Designing a minibinder against a Chloroflexota acylphosphatase

How do you cover a surface that mixes aromatic rings, a positive charge and exposed backbone? Nonpolar side chains favor burial, while charged and polar groups need partners to make up for the water they lose. That is the problem at this site on an acylphosphatase from unclassified Chloroflexota, and the binder facing it has 91 residues.

Target sequence: MRKDSSQTTKDFVRVHIFVEGRVQGVGFRYFTLQKANLLGITGWVRNTYRGEVEILAEDTRPKLETLIGNLRQGPGGSFVSNLRIEWLDATEEFDRFSVISSN

Starting binder: DLIDELYLYLKRLPLTPEQQRQLAEVMDAADEVVEALEARGLGVVPNAANEEEVLDGLRALIIFIAYSNGYGPLAEILRPAIEEFRRERSQ

Here is the predicted structure of the unmutated complex.
Amino acid sequence: MRKDSSQTTKDFVRVHIFVEGRVQGVGFRYFTLQKANLLGITGWVRNTYRGEVEILAEDTRPKLETLIGNLRQGPGGSFVSNLRIEWLDATEEFDRFSVISSN
Amino acid sequence: DLIDELYLYLKRLPLTPEQQRQLAEVMDAADEVVEALEARGLGVVPNAANEEEVLDGLRALIIFIAYSNGYGPLAEILRPAIEEFRRERSQ
Repeated sequence: MRKDSSQTTKDFVRVHIFVEGRVQGVGFRYFTLQKANLLGITGWVRNTYRGEVEILAEDTRPKLETLIGNLRQGPGGSFVSNLRIEWLDATEEFDRFSVISSN
Repeated sequence: DLIDELYLYLKRLPLTPEQQRQLAEVMDAADEVVEALEARGLGVVPNAANEEEVLDGLRALIIFIAYSNGYGPLAEILRPAIEEFRRERSQ
């Protein structure tokens, strides 16, 4: 993918997600890493001290919508009660998808 | 992140769907232990000179967590696989 393509840059968006429910201690972060990696999505996932899983992700809208669908299901042993979703402009600051430190 | 790369390697093993869920859970717990150690100044930052030692520690931690959760069959699959990951990175 060419770095100077305005069409490619224009196609990228950012989504900020908080996943609520029984979502910590059940492998949710690594489930998210697996799904994001399969889709080629960049960004990060972390636990919050309020018991949520927080995701910031960038790619095309269709890929991010697919990721969101995966998050609604979650891994076995989880229960997702709610997703809080905010769509933002992409910054293209990420080169991979990572599990990062809790906040 | 070394733990992330190890996970992505291990998930390619011919694991059952249940073992895939167990793997994600074990890796999630291992990352929490490492984070706790780093917060207390006890963590070791991976680099080219110490990577093998860090991987040996991660292997021990991952296997301990797997057995502690009753995932013995998974632990026995992971043990040689983590060693192979370590060997491939040293080439």

The binder's first two helices meet a target helix carrying Arg29, Tyr30, Phe31, Leu33, Gln34 and Asn37. They also reach the target's Gly25 to Gly27 loop and its tail, from Val99 to Ser102. All structures and outcomes here are computed predictions, not measurements. Each variant is built from, and compared with, the best design so far, which I call the baseline.

Variant 1. Tyr7 to Phe vs. the baseline: a large predicted binding advantage to the variant. In the binder's first helix, Tyr7 lies against the target's Tyr30 and Gln34. Phe keeps both and adds target Leu33, while binder Asp28 gains a hydrogen bond to the backbone of target Phe28. Removing the hydroxyl probably lets the ring settle into a nonpolar patch without burying a polar group. Phe7 is carried forward.

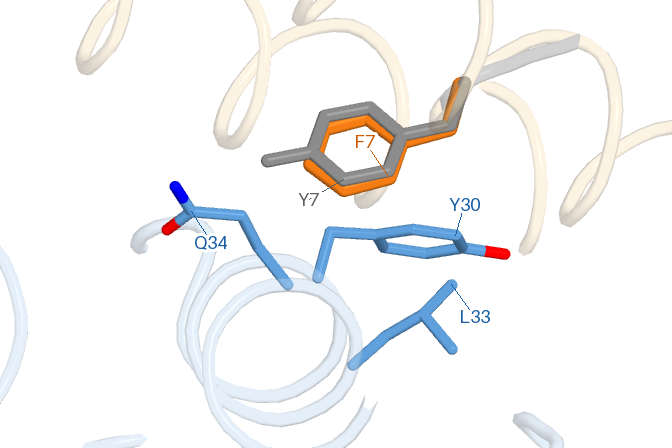
Tyr7 to Phe beside target Tyr30, Leu33 and Gln34, with the old side chain in gray, the new one in orange and target residues in blue. Throughout, dashed lines are the polar contacts of just the one model drawn; the text goes by what most predictions agree on, which may be fewer bonds.

Variant 2. Introduced into the baseline, Asp31 to Trp produces a predicted loss in binding. Asp31, in the binder's second helix, forms a salt bridge with target Arg29 and a hydrogen bond with target Tyr30. Trp gives up both and rests on the target's Val99 and Ile100 instead. Binder Asp28 also loses hydrogen bonds to the target backbone at Gly27 and Phe28. The new hydrophobic contact apparently cannot pay for the disrupted polar network, so Asp31 stays.

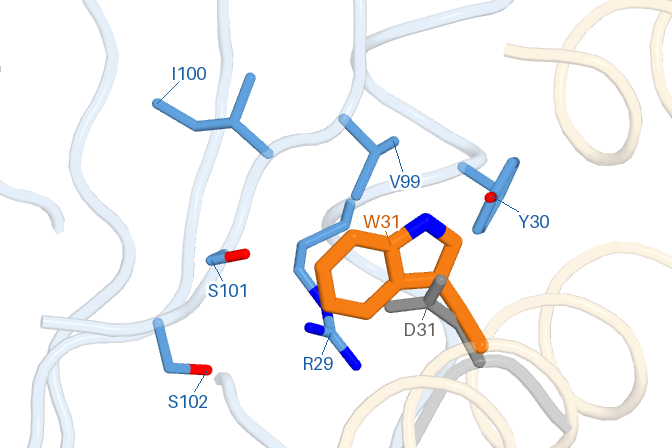
Asp31 to Trp, with target Arg29, Tyr30, Val99 and Ile100.

Variant 3. The predicted affinity conferred by Asp1 to Gln, Asp4 to Tyr and Ala24 to Glu trails that of the baseline. Binder residue 1 only grazes target Val99 in either form. Tyr4 keeps Asp4's contact with target Leu33 but loses its hydrogen bond to the Val99 backbone. On the second helix, Glu24 reaches target Tyr30 and Phe31, whereas Ala touches Gly27. The missing hydrogen bond is a reasonable suspect, though the three replacements cannot be separated. None is kept.

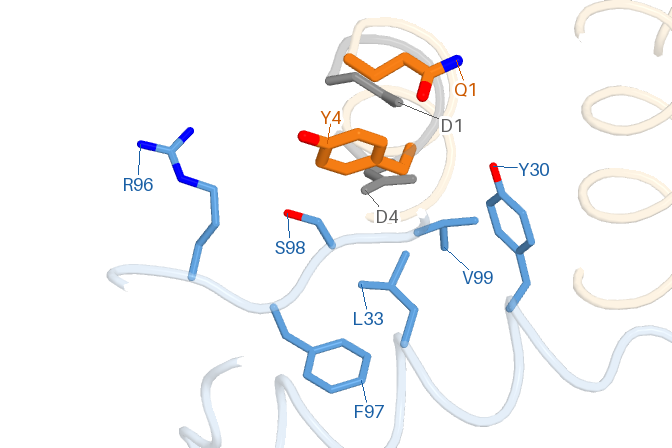
Asp4 to Tyr and Asp1 to Gln, near target Tyr30, Leu33 and Val99.

Variant 4. The combination of Ile3 to Met, Phe7 to His and Asp31 to Ser is worth a look, because it is predicted to impair binding severely. In the baseline, all three binder residues touch target Tyr30, and Asp31 also pairs with target Arg29. The variant sits differently on the target, and none of the new side chains holds a steady contact. Changing so many of that tyrosine's partners at once may remove an anchor for both binder helices. The baseline stands.

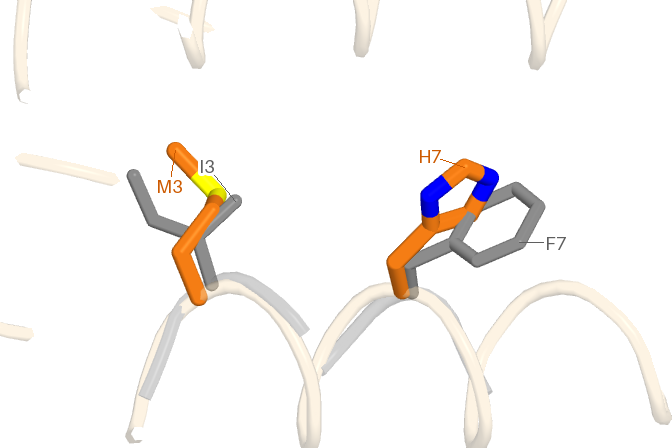
Phe7 to His and Ile3 to Met, with the old binder superimposed on the new arrangement and no target residue near enough to draw.

Variant 5. Arg21 to Glu vs. the baseline: the predicted advantage goes to the baseline. Arg21 extends from the binder's second helix to Gly76 in a target loop, which the shorter Glu hardly reaches. Binder Asp4 gains a hydrogen bond to target Tyr30, evidently without compensating. Either the lost reach or the reversed charge could be responsible. Arg21 stays.

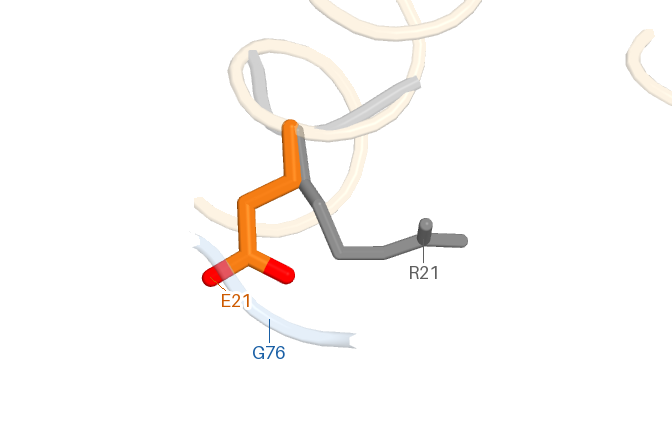
Arg21 to Glu, with target Gly76.

Variant 6. Introduced into the baseline, Asp4 to Met lowers predicted binding. Met lies against the target's Leu33 and Ser98, but its side chain cannot replace Asp's hydrogen bond to the backbone of target Val99. Binder Leu8 also loses target Asn37. As with Tyr4, the backbone bond disappears, which suggests that a small hydrogen-bond acceptor serves this spot better than extra nonpolar surface. Asp4 stays.

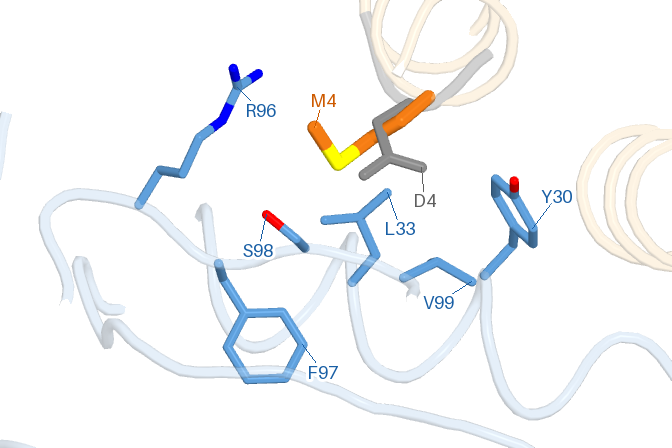
Asp4 to Met, with target Leu33, Ser98 and Val99.

Variant 7. The modelled affinity conferred by Ala24 to Asp, Leu37 to Phe and Ile82 to Val exceeds that of the baseline. Binder Asp24 retains Ala's contact with target Gly27 and adds target Phe31, while binder Asp4 loses some packing against target Val99. Binder positions 37 and 82, in the second and fourth helices, have no stable contact with the target before or after. Asp24 is the most direct explanation, but the other two could act through the binder's fold. All three are carried forward.

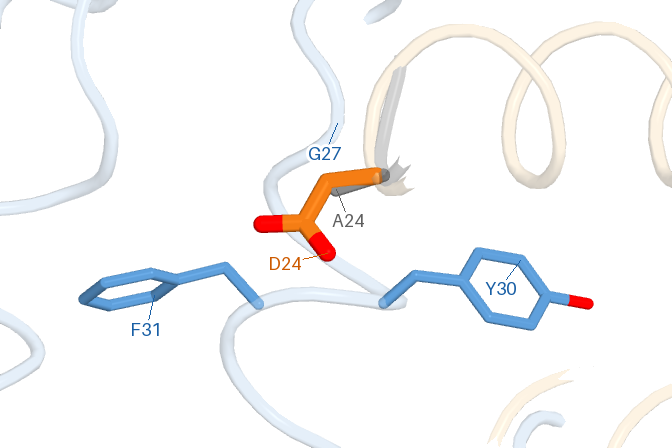
Ala24 to Asp, with target Gly27, Tyr30 and Phe31.

Variant 8. Changing Leu8 to Asn, Asp31 to Tyr and Glu32 to Thr is worth a look, because it sharply weakens predicted binding. In the baseline, binder Leu8 touches target Asn37, and binder Asp31 and Glu32 both form salt bridges with target Arg29. The variant cannot be placed reliably on the target, so its contacts are unknown. Removing two of the arginine's acidic partners is a plausible cause, although Asn8 may contribute. The baseline is unchanged.

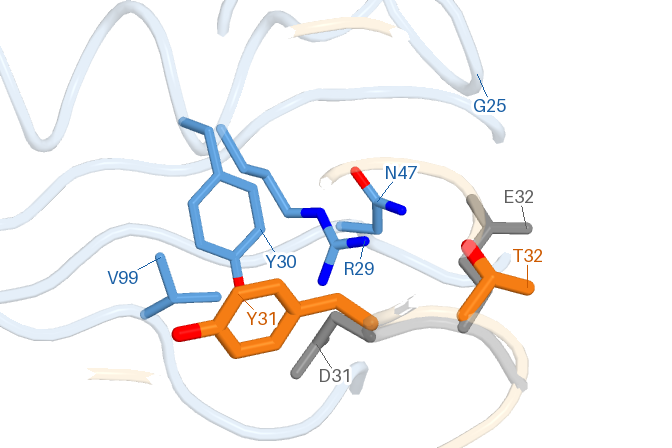
Asp31 to Tyr and Glu32 to Thr, overlaid on the earlier design's position near target Arg29, Tyr30 and Asn47.

Variant 9. Lys11 to Thr vs. the baseline: a large advantage to the baseline in predicted binding. Lys11, on the binder's first helix, lies against target Gln34, and Thr forms a hydrogen bond with that residue instead. Binder Leu8 gains the target's Leu33 and Gln34, but binder Phe7 loses both, and binder Ile3 loses target Tyr30. The short, branched side chain may shift how this helix sits, at a cost that a new hydrogen bond does not cover. Lys11 stays.

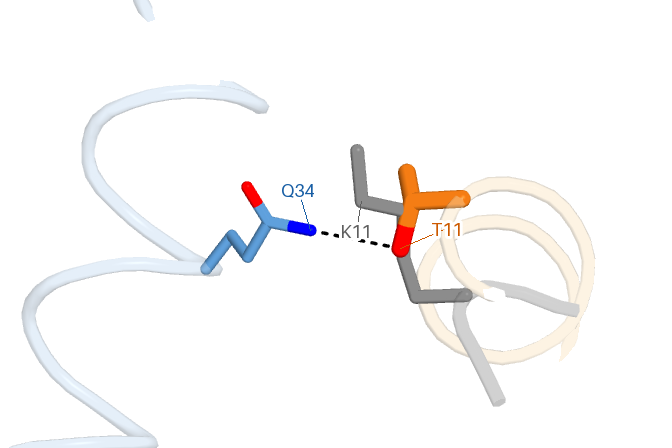
Lys11 to Thr, with target Gln34.

Variant 10. Introduced into the baseline, Asp31 to Glu produces no appreciable change in predicted binding. Glu keeps the hydrogen bond to target Tyr30 and touches target Arg29 and Val99, but the salt bridge is gone. That particular ion pair therefore seems dispensable when the residue remains acidic and still bonds to the tyrosine. With nothing gained, Asp31 is retained.

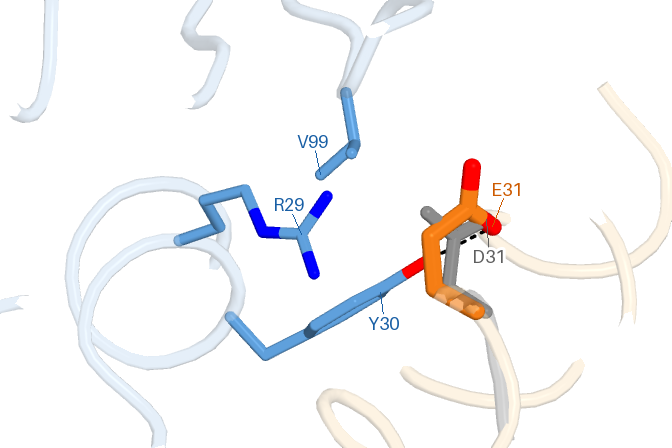
Asp31 to Glu, with target Arg29, Tyr30 and Val99.

Variant 11. The computed affinity conferred by Asp4 to Arg falls far short of the baseline's. Binder Asp4 touches target Leu33 and bonds to the backbone of target Val99, whereas the Arg variant yields no dependable bound structure. Arg is long, positive and a hydrogen-bond donor, so it is probably a poor stand-in for a compact acceptor. This agrees with the Met and Tyr variants, and Asp4 stays.

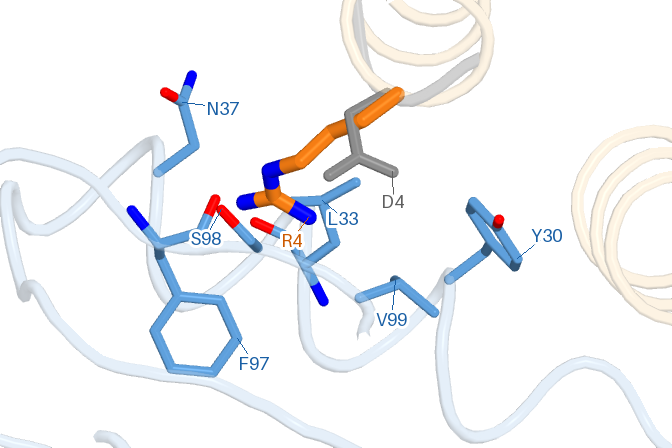
Asp4 to Arg, overlaid on the earlier design's position near target Leu33, Phe97 and Val99.

Variant 12. Glu32 to Trp is worth a look, because it greatly impairs modelled binding. Binder Glu32 forms a salt bridge with target Arg29, and with Trp there the binder's placement becomes uncertain. The replacement both removes a charge and adds a bulky ring beside the arginine, so lost attraction and crowding are each possible explanations. Glu32 stays.

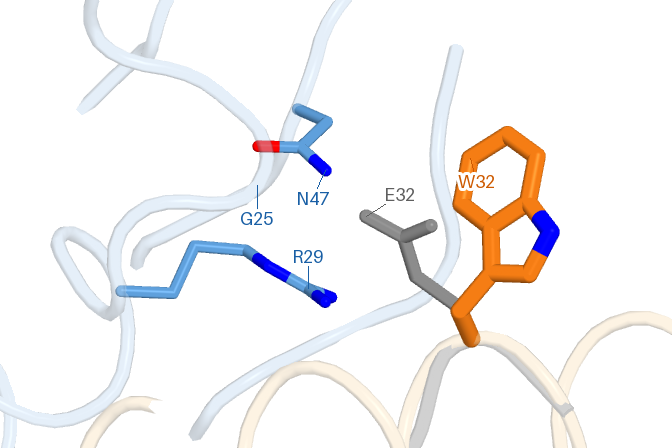
Glu32 to Trp, overlaid on the earlier design's position near target Gly25, Arg29 and Asn47.

Variant 13. Met27 to Phe vs. the baseline: predicted advantage to the variant. Both side chains lie against target Tyr30 from the binder's second helix, but a rigid ring may fit the tyrosine better than flexible Met. The surroundings adjust as well. Binder Leu8 gains target Leu33 and binder Asp28 gains target Gly25. Target Tyr30 picks up binder Asp24 while losing packing from binder Ile3 and Asp28, and binder Phe7 leaves target Gln34. Phe27 is carried forward.

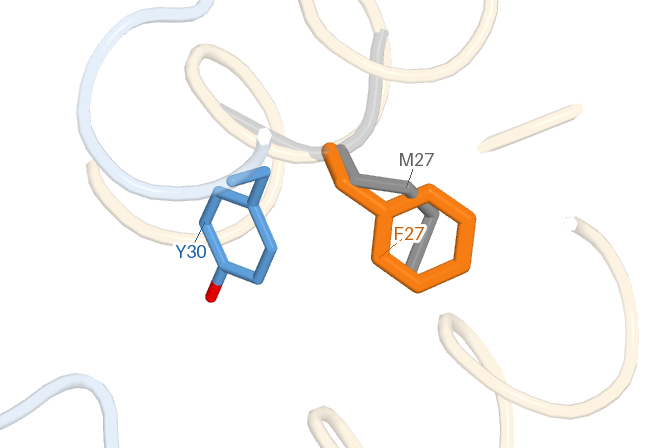
Met27 to Phe, with target Tyr30.

Variant 14. Introduced together into the baseline, Phe7 to Tyr, Asp24 to Lys and Val54 to Glu produce a large predicted loss in binding. No trustworthy complex emerges. Tyr7 restores the hydroxyl whose removal helped in variant 1, and Lys24 puts a long cation where Asp meets the target's Gly27, Tyr30 and Phe31. Val54, in the binder's third helix, has no steady target contact, though a charge there might disturb the fold. Any of them could contribute, and none is kept.

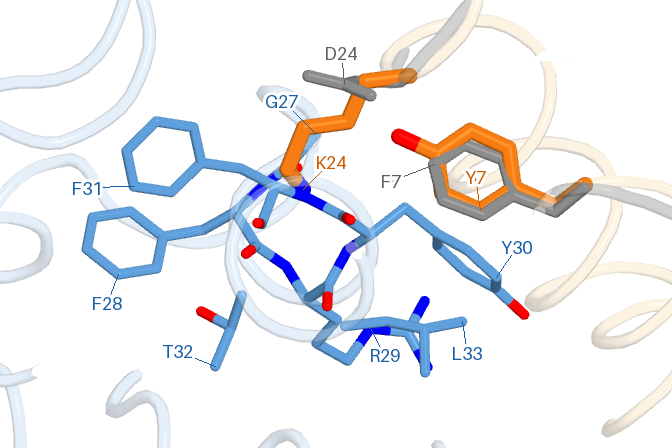
Asp24 to Lys and Phe7 to Tyr, overlaid on the earlier design's position near target Gly27, Tyr30, Phe31 and Leu33.

Variant 15. The expected affinity conferred by Asp24 to Ala, Asp31 to Thr and Glu32 to Val trails that of the baseline. Binder Ala24 keeps target Gly27 but loses Tyr30 and Phe31. Binder Thr31 preserves the hydrogen bond to target Tyr30 without the salt bridge to Arg29. Binder Glu32 only brushes that arginine in this baseline, as does Val. A new salt bridge from binder Glu35 to target Arg29 may partly offset the removal of three acids, but the baseline stands.

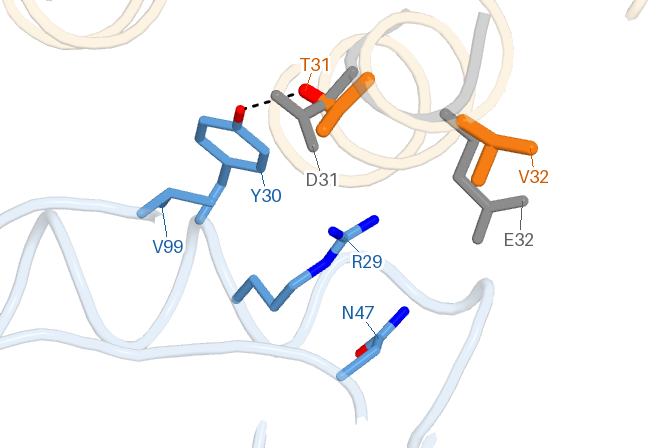
Asp31 to Thr and Glu32 to Val, with target Arg29, Tyr30 and Asn47.

Variant 16. The set of Ile3 to Met, Asp24 to Phe and Glu83 to Arg is worth a look, because it leaves predicted binding about where it is. Binder Phe24 keeps Asp's target contacts and adds Gln34 and Pro75, while binder Gln20 gains a hydrogen bond to target Gln34. Binder residue 3 only skims target Tyr30 either way, and residue 83, in the fourth helix, makes no lasting contact. The contacts do not explain why the broader interface brings no gain. The baseline is retained.

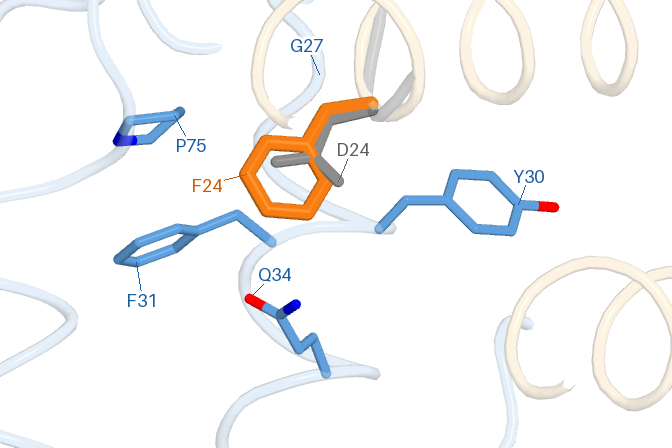
Asp24 to Phe, with target Gly27, Tyr30, Phe31, Gln34 and Pro75.

The best design overall is variant 13, which combines Tyr7 to Phe, Ala24 to Asp, Met27 to Phe, Leu37 to Phe and Ile82 to Val. It is predicted to bind far better than the starting design, and its interface is modelled with confidence.

Final binder: DLIDELFLYLKRLPLTPEQQRQLDEVFDAADEVVEAFEARGLGVVPNAANEEEVLDGLRALIIFIAYSNGYGPLAEILRPAVEEFRRERSQ

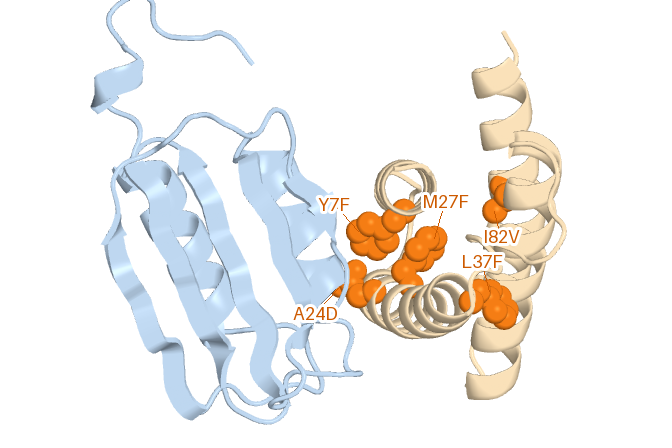
The whole final complex, with the target in pale blue, the binder in pale orange and side chains that differ from the start as orange spheres.

So what does this target want? The predictions favor nonpolar rings around its Tyr30: Phe at binder position 7, which also covers target Leu33, and Phe at position 27. Along the binder's first helix, they favor Asp4 bonding to the backbone of target Val99 and the long Lys11 against target Gln34. Binder position 24 looks more permissive, since designs with Asp or Phe there both reach target Phe31 and fare about equally.

Near target Arg29, the predictions favor acidic side chains: Asp or Glu at binder position 31, bonded to target Tyr30, and Glu at 32, although its final contact is slight. Binder Asp28 pairs with that arginine and bonds to the backbone of the target's Gly25 to Gly27 loop, and binder Glu35 bonds to target Ser102. Neither is ever replaced, so their importance is inferred from contacts alone.

The binder replacements that the predictions disfavor are Tyr at 7, Met or Arg at 4, Thr at 11, Glu at 21, and Trp at 31 or 32. In general, they favor fitting nonpolar surface to the target's Tyr30 and Leu33 while keeping bulky side chains out of the polar contacts on either side.